Engineer: The binder covers a patch of valines, leucines, methionine and histidines, with charged residues in the surrounding loops. The target is the glucose-subfamily PTS IIA subunit from Thermanaerovibrio.

Its sequence is: MISGWFKPRELKILSPFTGILRPLSEVPDQVFSQRLVGDGLAVEPTQGLVLSPVEGTIEVLMDSGHAFGVRTPDGVEVLIHIGIDTVNLKGEGFEALRRQGDRVSAKEPVIRFHLDLIRQKAPSILSPVVITTGQVVRVLKDPGSSVCAGEEIISYKP

The starting minibinder, 78 residues long, is: MVEELKERIRKLLKKFREAGNPRDVPEEDYVELWDLDFEASEVAKDPGVPEEEKDELYKLMGKIEKILFIFGRFDFRR

The predicted pose of the binder on its target:
């Protein structure tokens, strides 16, 4: 019997942003920093393109284009929120490249945003990437590290 | 009327704040919350709405979105 060669499967969440990883505790919004929405990380983006962190279905894409959620086939939901209080930009600086209900692959572009505009007008550019469905997560890259969009940053067990 | 829409949103937000447990909130209230978010967005796009009123609508939409994110009920979006 060779079952000991196969560890329990852990699934990966890829960074939706290119930027610098930050702990959620640094996000200046208590719903994220106190993990009321869920566990995860934040990214301080350095480029204005957001990729899907997982394969799945876009269950929600906010009308203003500032946030979206993707549901995986195993029932995990990942919320990506670009900056803080960015709904108040009324859609300025956001371009949705996908639509709610779309199937997406991991690393598929979902939103393009105007980084300098958001940095200028929003309280923070820190962008939470959180699992909303309660799975136990493991951080794969230390906060403070640079990351390219599409790199593995979090794992979870289904 | 914008003021009536804002009052409907505030009333529903109060109901969610008082609930305490997502499972105690009826599904029709989640549906209504999403419907109000959409209606607020459409009203805010009307060039006839003063900018100050649009600002207030977007603040309310932000509160709606935080509740929906915390409660994880994306499956009721229409």
């Amino acid at each position: 019997m060779i079952s000991g060669w196969f560890k329990p499967r852990e699934l990966k969440i890829l960074s939706p942003f290119t930027g610098i990883l930050r702990p959620l505790s640094e996000v200046p919004d208590q719903v994220f920093s106190q993990r009321l929405v869920g566990d995860g990380l934040a990214v301080e983006p350095t480029q204005g393109l957001v990729l899907s962190p997982v394969e799945g279905t876009i269950e929600v894409l906010m009308d203003s284009g500032h946030a979206f959620g993707v549901r995986t086939p195993d029932g995990v939901e990942v919320l990506i929120h670009i900056g803080i209080d960015t709904v108040n930009l009324k859609g300025e600086g956001f371009e949705a490249l996908r639509r709610q209900g779309d199937r997406v692959s991991a690393k598929e572009p979902v939103i393009r945003f105007h980084l300098d505009l958001i940095r200028q007008k929003a309280p923070s550019i820190l962008s939470p990437v959180v699992i909303t469905t309660g799975q136990v997560v493991r951080v794969l890259k230390d906060p403070g590290s640079s990351v390219c969009a599409g790199e593995e940053i979090i794992s979870y067990k289904p | 009327m914008v003021e009536e829409l804002k009052e409907r949103i505030r009333k529903l937000l109060k109901k969610f704040r008082e609930a305490g447990n997502p499972r105690d909130v009826p599904e029709e209230d989640y549906v209504e919350l999403w419907d109000l978010d959409f209606e607020a967005s459409e009203v805010a796009k009307d060039p006839g709405v003063p900018e100050e009123e649009k600002d207030e609508l977007y603040k309310l939409m932000g509160k709606i979105e935080k509740i929906l994110f915390i409660f994880g009920r994306f499956d009721f979006r229409r």

Analyst: Every structure and outcome here is computed, and none is measured. The binder meets that patch with helix 2, helix 3 and the loop that follows. Each candidate is built on and compared with the template, the best design so far.

Engineer: What happens with D55E and I70M, both in helix 3?

Analyst: Computed binding goes down. Asp55 forms a salt bridge with target Lys90, whereas the longer Glu55 finds no lasting partner. Ile70 rests against target Val31 and Leu36, and methionine shifts to Leu36 and Val37. Either change could be responsible.

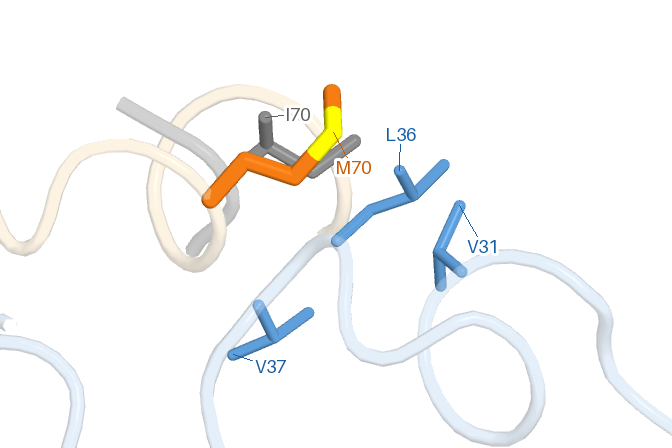
I70M beside target Val31, Leu36 and Val37, with the old side chain gray, the new one orange and target residues blue. Dashes in these pictures mark polar contacts in a single prediction; the text goes by what most predictions agree on, which may be fewer bonds.

Engineer: And E65I, K66R and F69L, along the same helix?

Analyst: The calculation strongly disfavors them. In the template, Glu65 lies against target Met62 and Val87 and hydrogen-bonds to His66. Binder Lys66 pairs with target Asp29 and Asp85, while Phe69 covers target Val37, Met62, Leu79 and His81. Losing a hydrogen bond and a broad ring may both matter, but the candidate cannot be placed reliably, so its contacts are unknown.

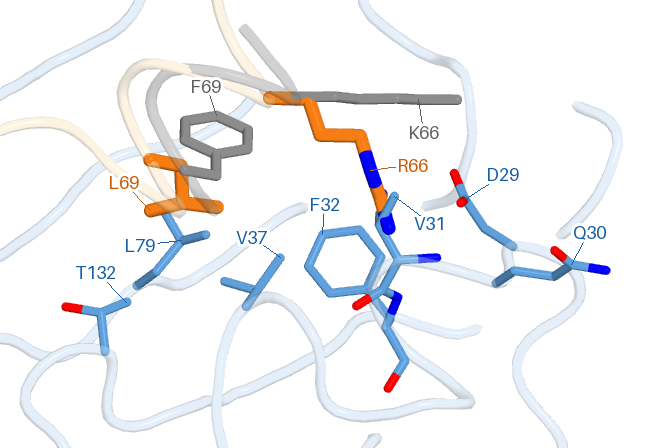
F69L and K66R, overlaid on the template's pose, near target Asp29, Val31, Val37 and Leu79.

Engineer: What about D37Y and E42R in helix 2, with E56Q in helix 3?

Analyst: This candidate is predicted to bind better and becomes the template. Asp37 only grazes target Met62, but Tyr37 settles against it, while binder Phe69 loses that contact. An aromatic ring plausibly suits methionine better than a carboxylate does. Positions 42 and 56 have no stable partner before or after, though their changed charge could contribute.

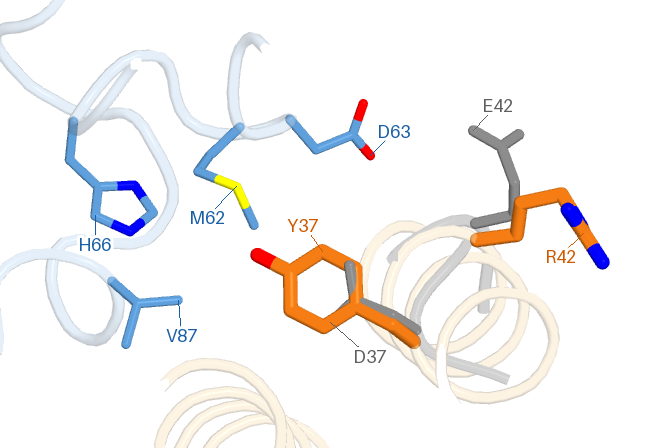
D37Y and E42R with target Met62, Asp63, His66 and Val87.

Engineer: How do G62K and I70Y fare in helix 3?

Analyst: Computed binding drops sharply. Binder Gly62 just reaches target Val87, and Ile70 sits against target Val31 and Leu36. Both replacements add bulk, so crowding is plausible, but no dependable bound arrangement emerges to show it.

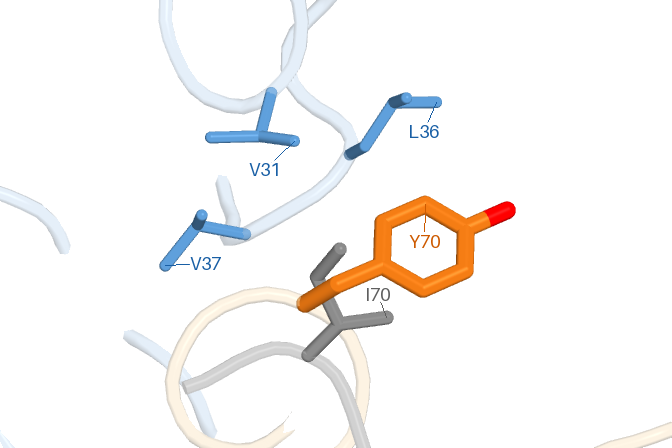
I70Y with target Val31, Leu36 and Val37.

Engineer: Suppose Y37L comes with D75E in the loop?

Analyst: The pair is disfavored by the calculation. Leucine only brushes target Met62, which tyrosine covers, and position 75 stays unengaged. Binder Lys66 gains a salt bridge to target Asp85 and Phe69 regains target Met62, apparently without making up the difference.

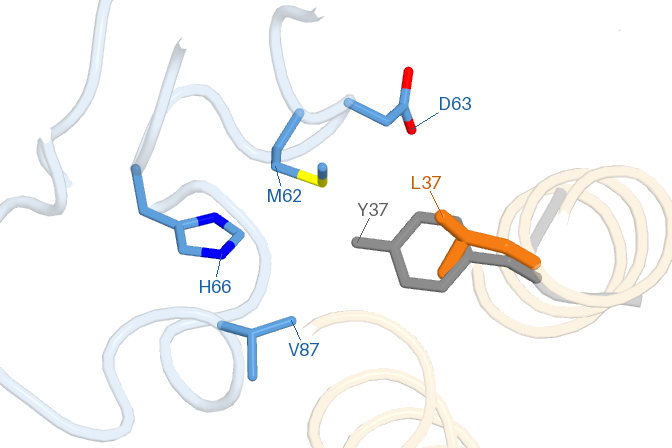
Y37L with target Met62, Asp63, His66 and Val87.

Engineer: What do E51Y and E65M do in helix 3?

Analyst: They are predicted to make binding much worse, and the binder's placement becomes uncertain. Tyrosine cannot reproduce the salt bridge from Glu51 to target Lys90. Methionine offers nonpolar length, but lacks the carboxylate that Glu65 presents to target His66.

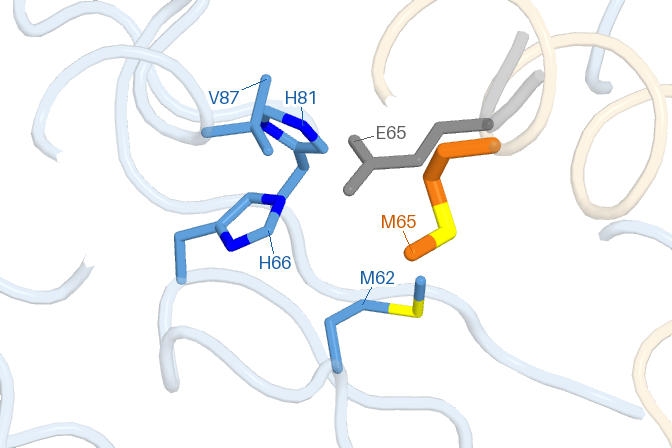
E65M, overlaid on the template's pose, with target Met62, His66, His81 and Val87.

Engineer: And the loop replacements R73Y and R77I?

Analyst: Computed binding falls. Arg77 leans on target Val60 and Gln100, hydrogen-bonding to Gln100 and the backbone of Leu61. Isoleucine keeps only the Val60 contact. Neither residue at binder position 73 holds the target, so the lost hydrogen bonds are the likelier cause.

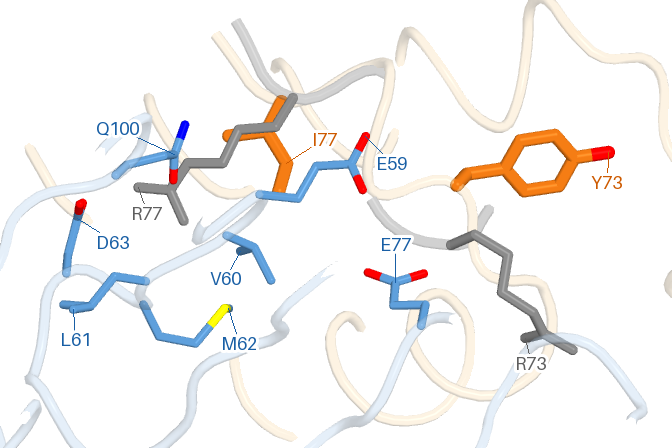
R77I and R73Y near target Val60, Leu61, Asp63 and Gln100.

Engineer: What if D55E is paired with E65R?

Analyst: That is heavily disfavored by the calculation, with no trustworthy model of the complex. It lengthens the acid that pairs with target Lys90 and puts a large positive group in place of the acid facing target His66. Arginine probably cannot serve the same hydrogen-bonding role.

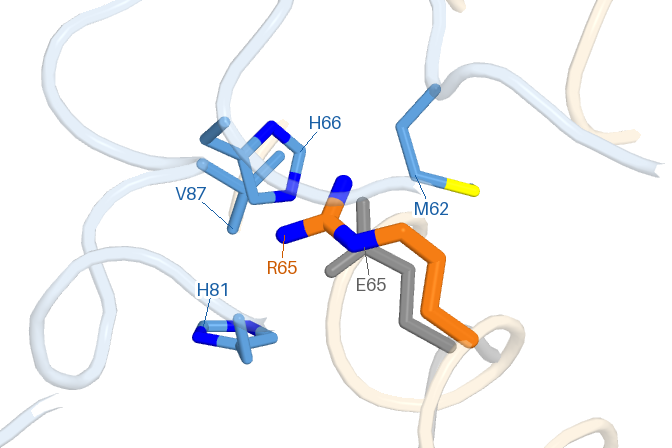
E65R, overlaid on the template's pose, with target Met62, His66, His81 and Val87.

Engineer: How about A44G in helix 2 with D75E?

Analyst: Computed binding goes up, and both enter the template. Neither position engages the target steadily, before or after. Elsewhere, binder Lys59 gains a backbone hydrogen bond with target Asn88, and Phe69 again reaches target Met62. The binder may settle differently, but the replaced residues' own contacts do not explain the gain.

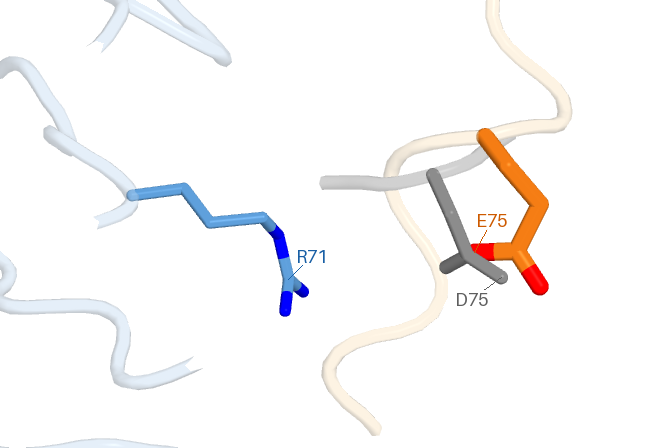
D75E with target Arg71.

Engineer: What comes of E65D with I70M?

Analyst: The candidate is predicted to bind far worse and has no clear docking position. Aspartate keeps the charge of Glu65 but is a carbon shorter, perhaps too short for target His66. Methionine also replaces the branched side chain beside target Val31 and Leu36, so the blame cannot be divided.

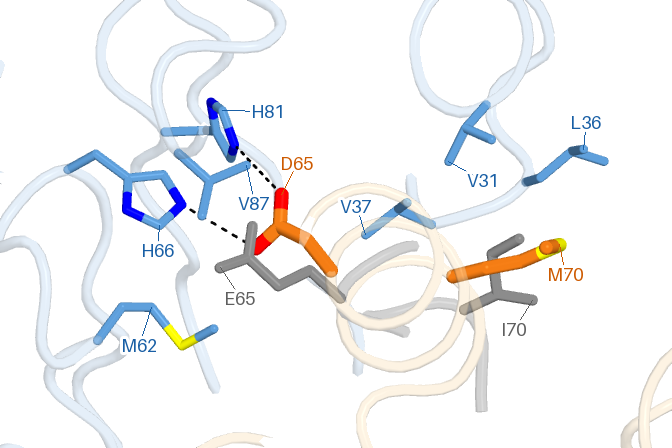
E65D and I70M near target Val31, Leu36, Met62, His66 and Val87.

Engineer: And K45N in helix 2 with I70K?

Analyst: Computed binding goes down steeply. Asparagine loses the faint contact between Lys45 and target Asp63. At binder position 70, lysine keeps target Leu36 but loses Val31, and a charge on that nonpolar spot is probably costly.

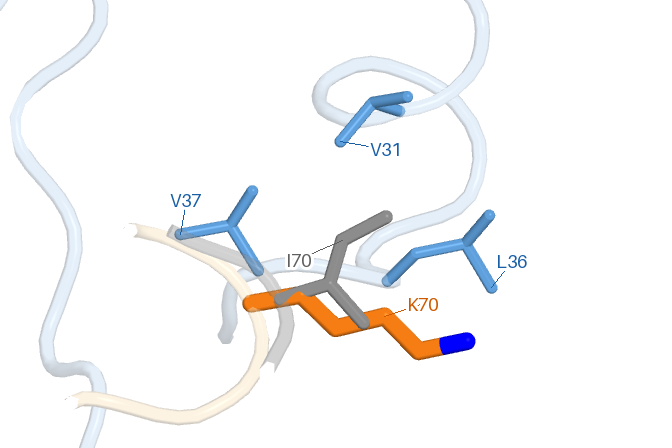
I70K with target Val31, Leu36 and Val37.

Engineer: What about D55S and E65Y?

Analyst: The calculation disfavors them by a wide margin. Serine lacks the charge that Asp55 offers target Lys90, and tyrosine may be too bulky for the place Glu65 occupies among target Met62, His66 and Val87. That is inference, since the new interface is unresolved.

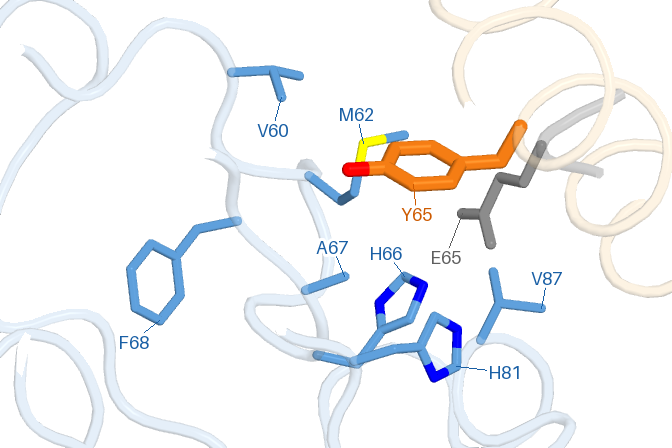
E65Y, overlaid on the template's pose, near target Met62, His66, His81 and Val87.

Engineer: How does Y37L do alongside K54R in helix 3?

Analyst: It is predicted to bind worse. Leucine again makes only glancing contact with target Met62, and binder Lys59 loses its backbone hydrogen bond with target Asn88. Position 54 skims target Lys90 either way. Both Leu37 candidates lose ground, which suggests the tyrosine ring is useful.

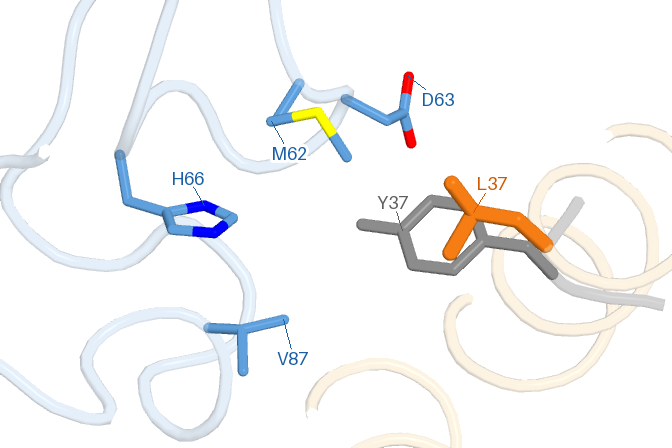
Y37L beside target Met62, Asp63, His66 and Val87.

Engineer: What follows from F38E in helix 2 and I70V?

Analyst: The calculation favors this candidate, making it the template. Phe38 lies against target Asp63, whereas Glu38 has no persistent contact. Val70 keeps target Val31 and Leu36 with a smaller branched side chain. Valine may fit more easily, or removing a nonpolar ring from beside an acid may help; neither effect is isolated.

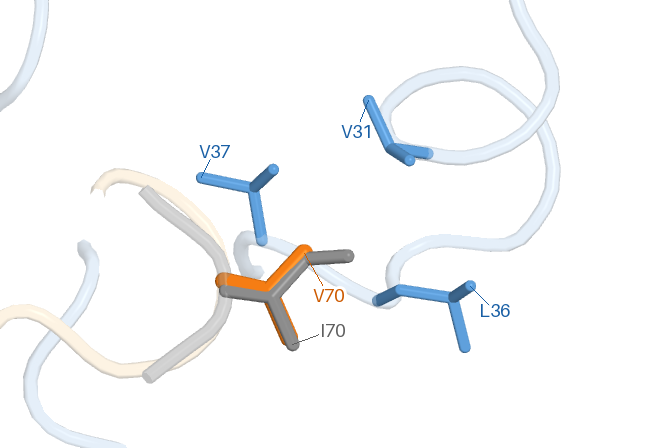
I70V with target Val31, Leu36 and Val37.

Engineer: And E53D, K59N and L68I in helix 3?

Analyst: Computed binding is about unchanged, so the template stays. Asn59 makes a backbone hydrogen bond with target Asn88, which Lys59 hardly reaches in this template, but no net benefit appears. Positions 53 and 68 remain without steady partners.

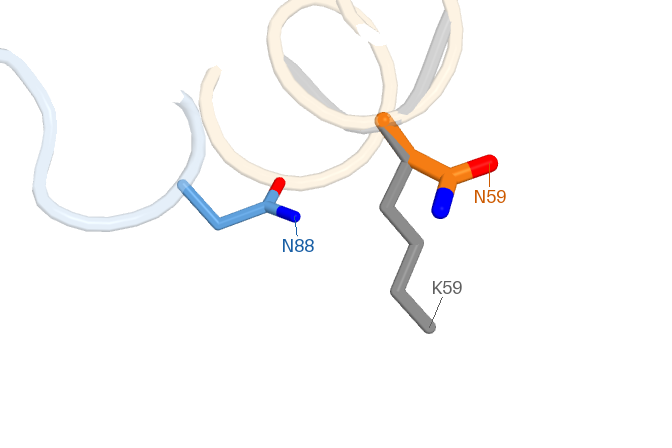
K59N with target Asn88.

Engineer: What do Y58K and V70M give, in that same helix?

Analyst: Predicted binding is much worse, with no convincing placement on the target. Tyr58 spreads over target Val87 and Lys90, so lysine would remove a ring and bring like charges together. Methionine may also overfill the space Val70 takes beside target Val31 and Leu36.

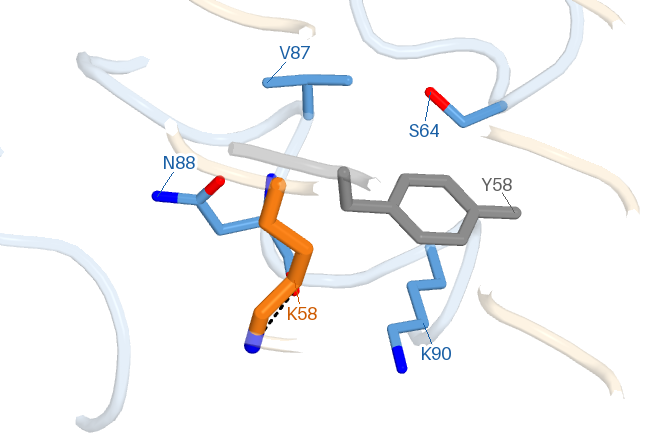
Y58K with target Ser64, Val87, Asn88 and Lys90.

Engineer: Which design comes out best overall?

Analyst: The one carrying D37Y, F38E, E42R, A44G, E56Q, I70V and D75E. It is predicted to bind far better than the start, with a confidently modelled interface.

Its sequence is: MVEELKERIRKLLKKFREAGNPRDVPEEDYVELWDLYEEASRVGKDPGVPEEEKDQLYKLMGKIEKILFVFGRFEFRR

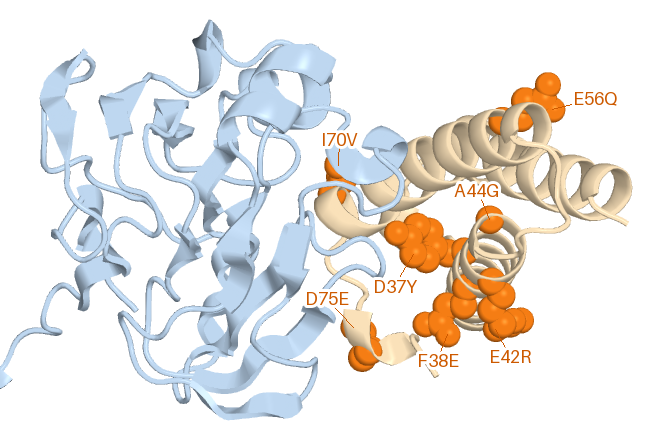
The final complex, with the target pale blue, the binder pale orange and side chains that differ from the start as orange spheres.

Engineer: So what does this target want from a binder?

Analyst: The predictions favor aromatic rings over its nonpolar surface: Trp34 and Tyr37 on target Met62, Tyr58 on target Val87, Phe69 around target Val37 and Leu79, and Phe74 on target Val60. Trp34 and Phe74 are never varied, so their case rests on contacts alone. Position 70 does best with a compact branched side chain, valine or isoleucine, against target Val31 and Leu36.

They also favor polar partners with suitable reach: Glu65 for target His66, Glu51 and Asp55 for target Lys90, Lys66 for target Asp29, Ser41 for target Asp63, and Arg77 for target Leu61, Asp63 and Gln100. They argue against replacing Glu65 or Asp55, trading away the rings at 37, 58 or 69, and putting methionine, tyrosine or lysine at 70, although each of those replacements appears only in combination with others.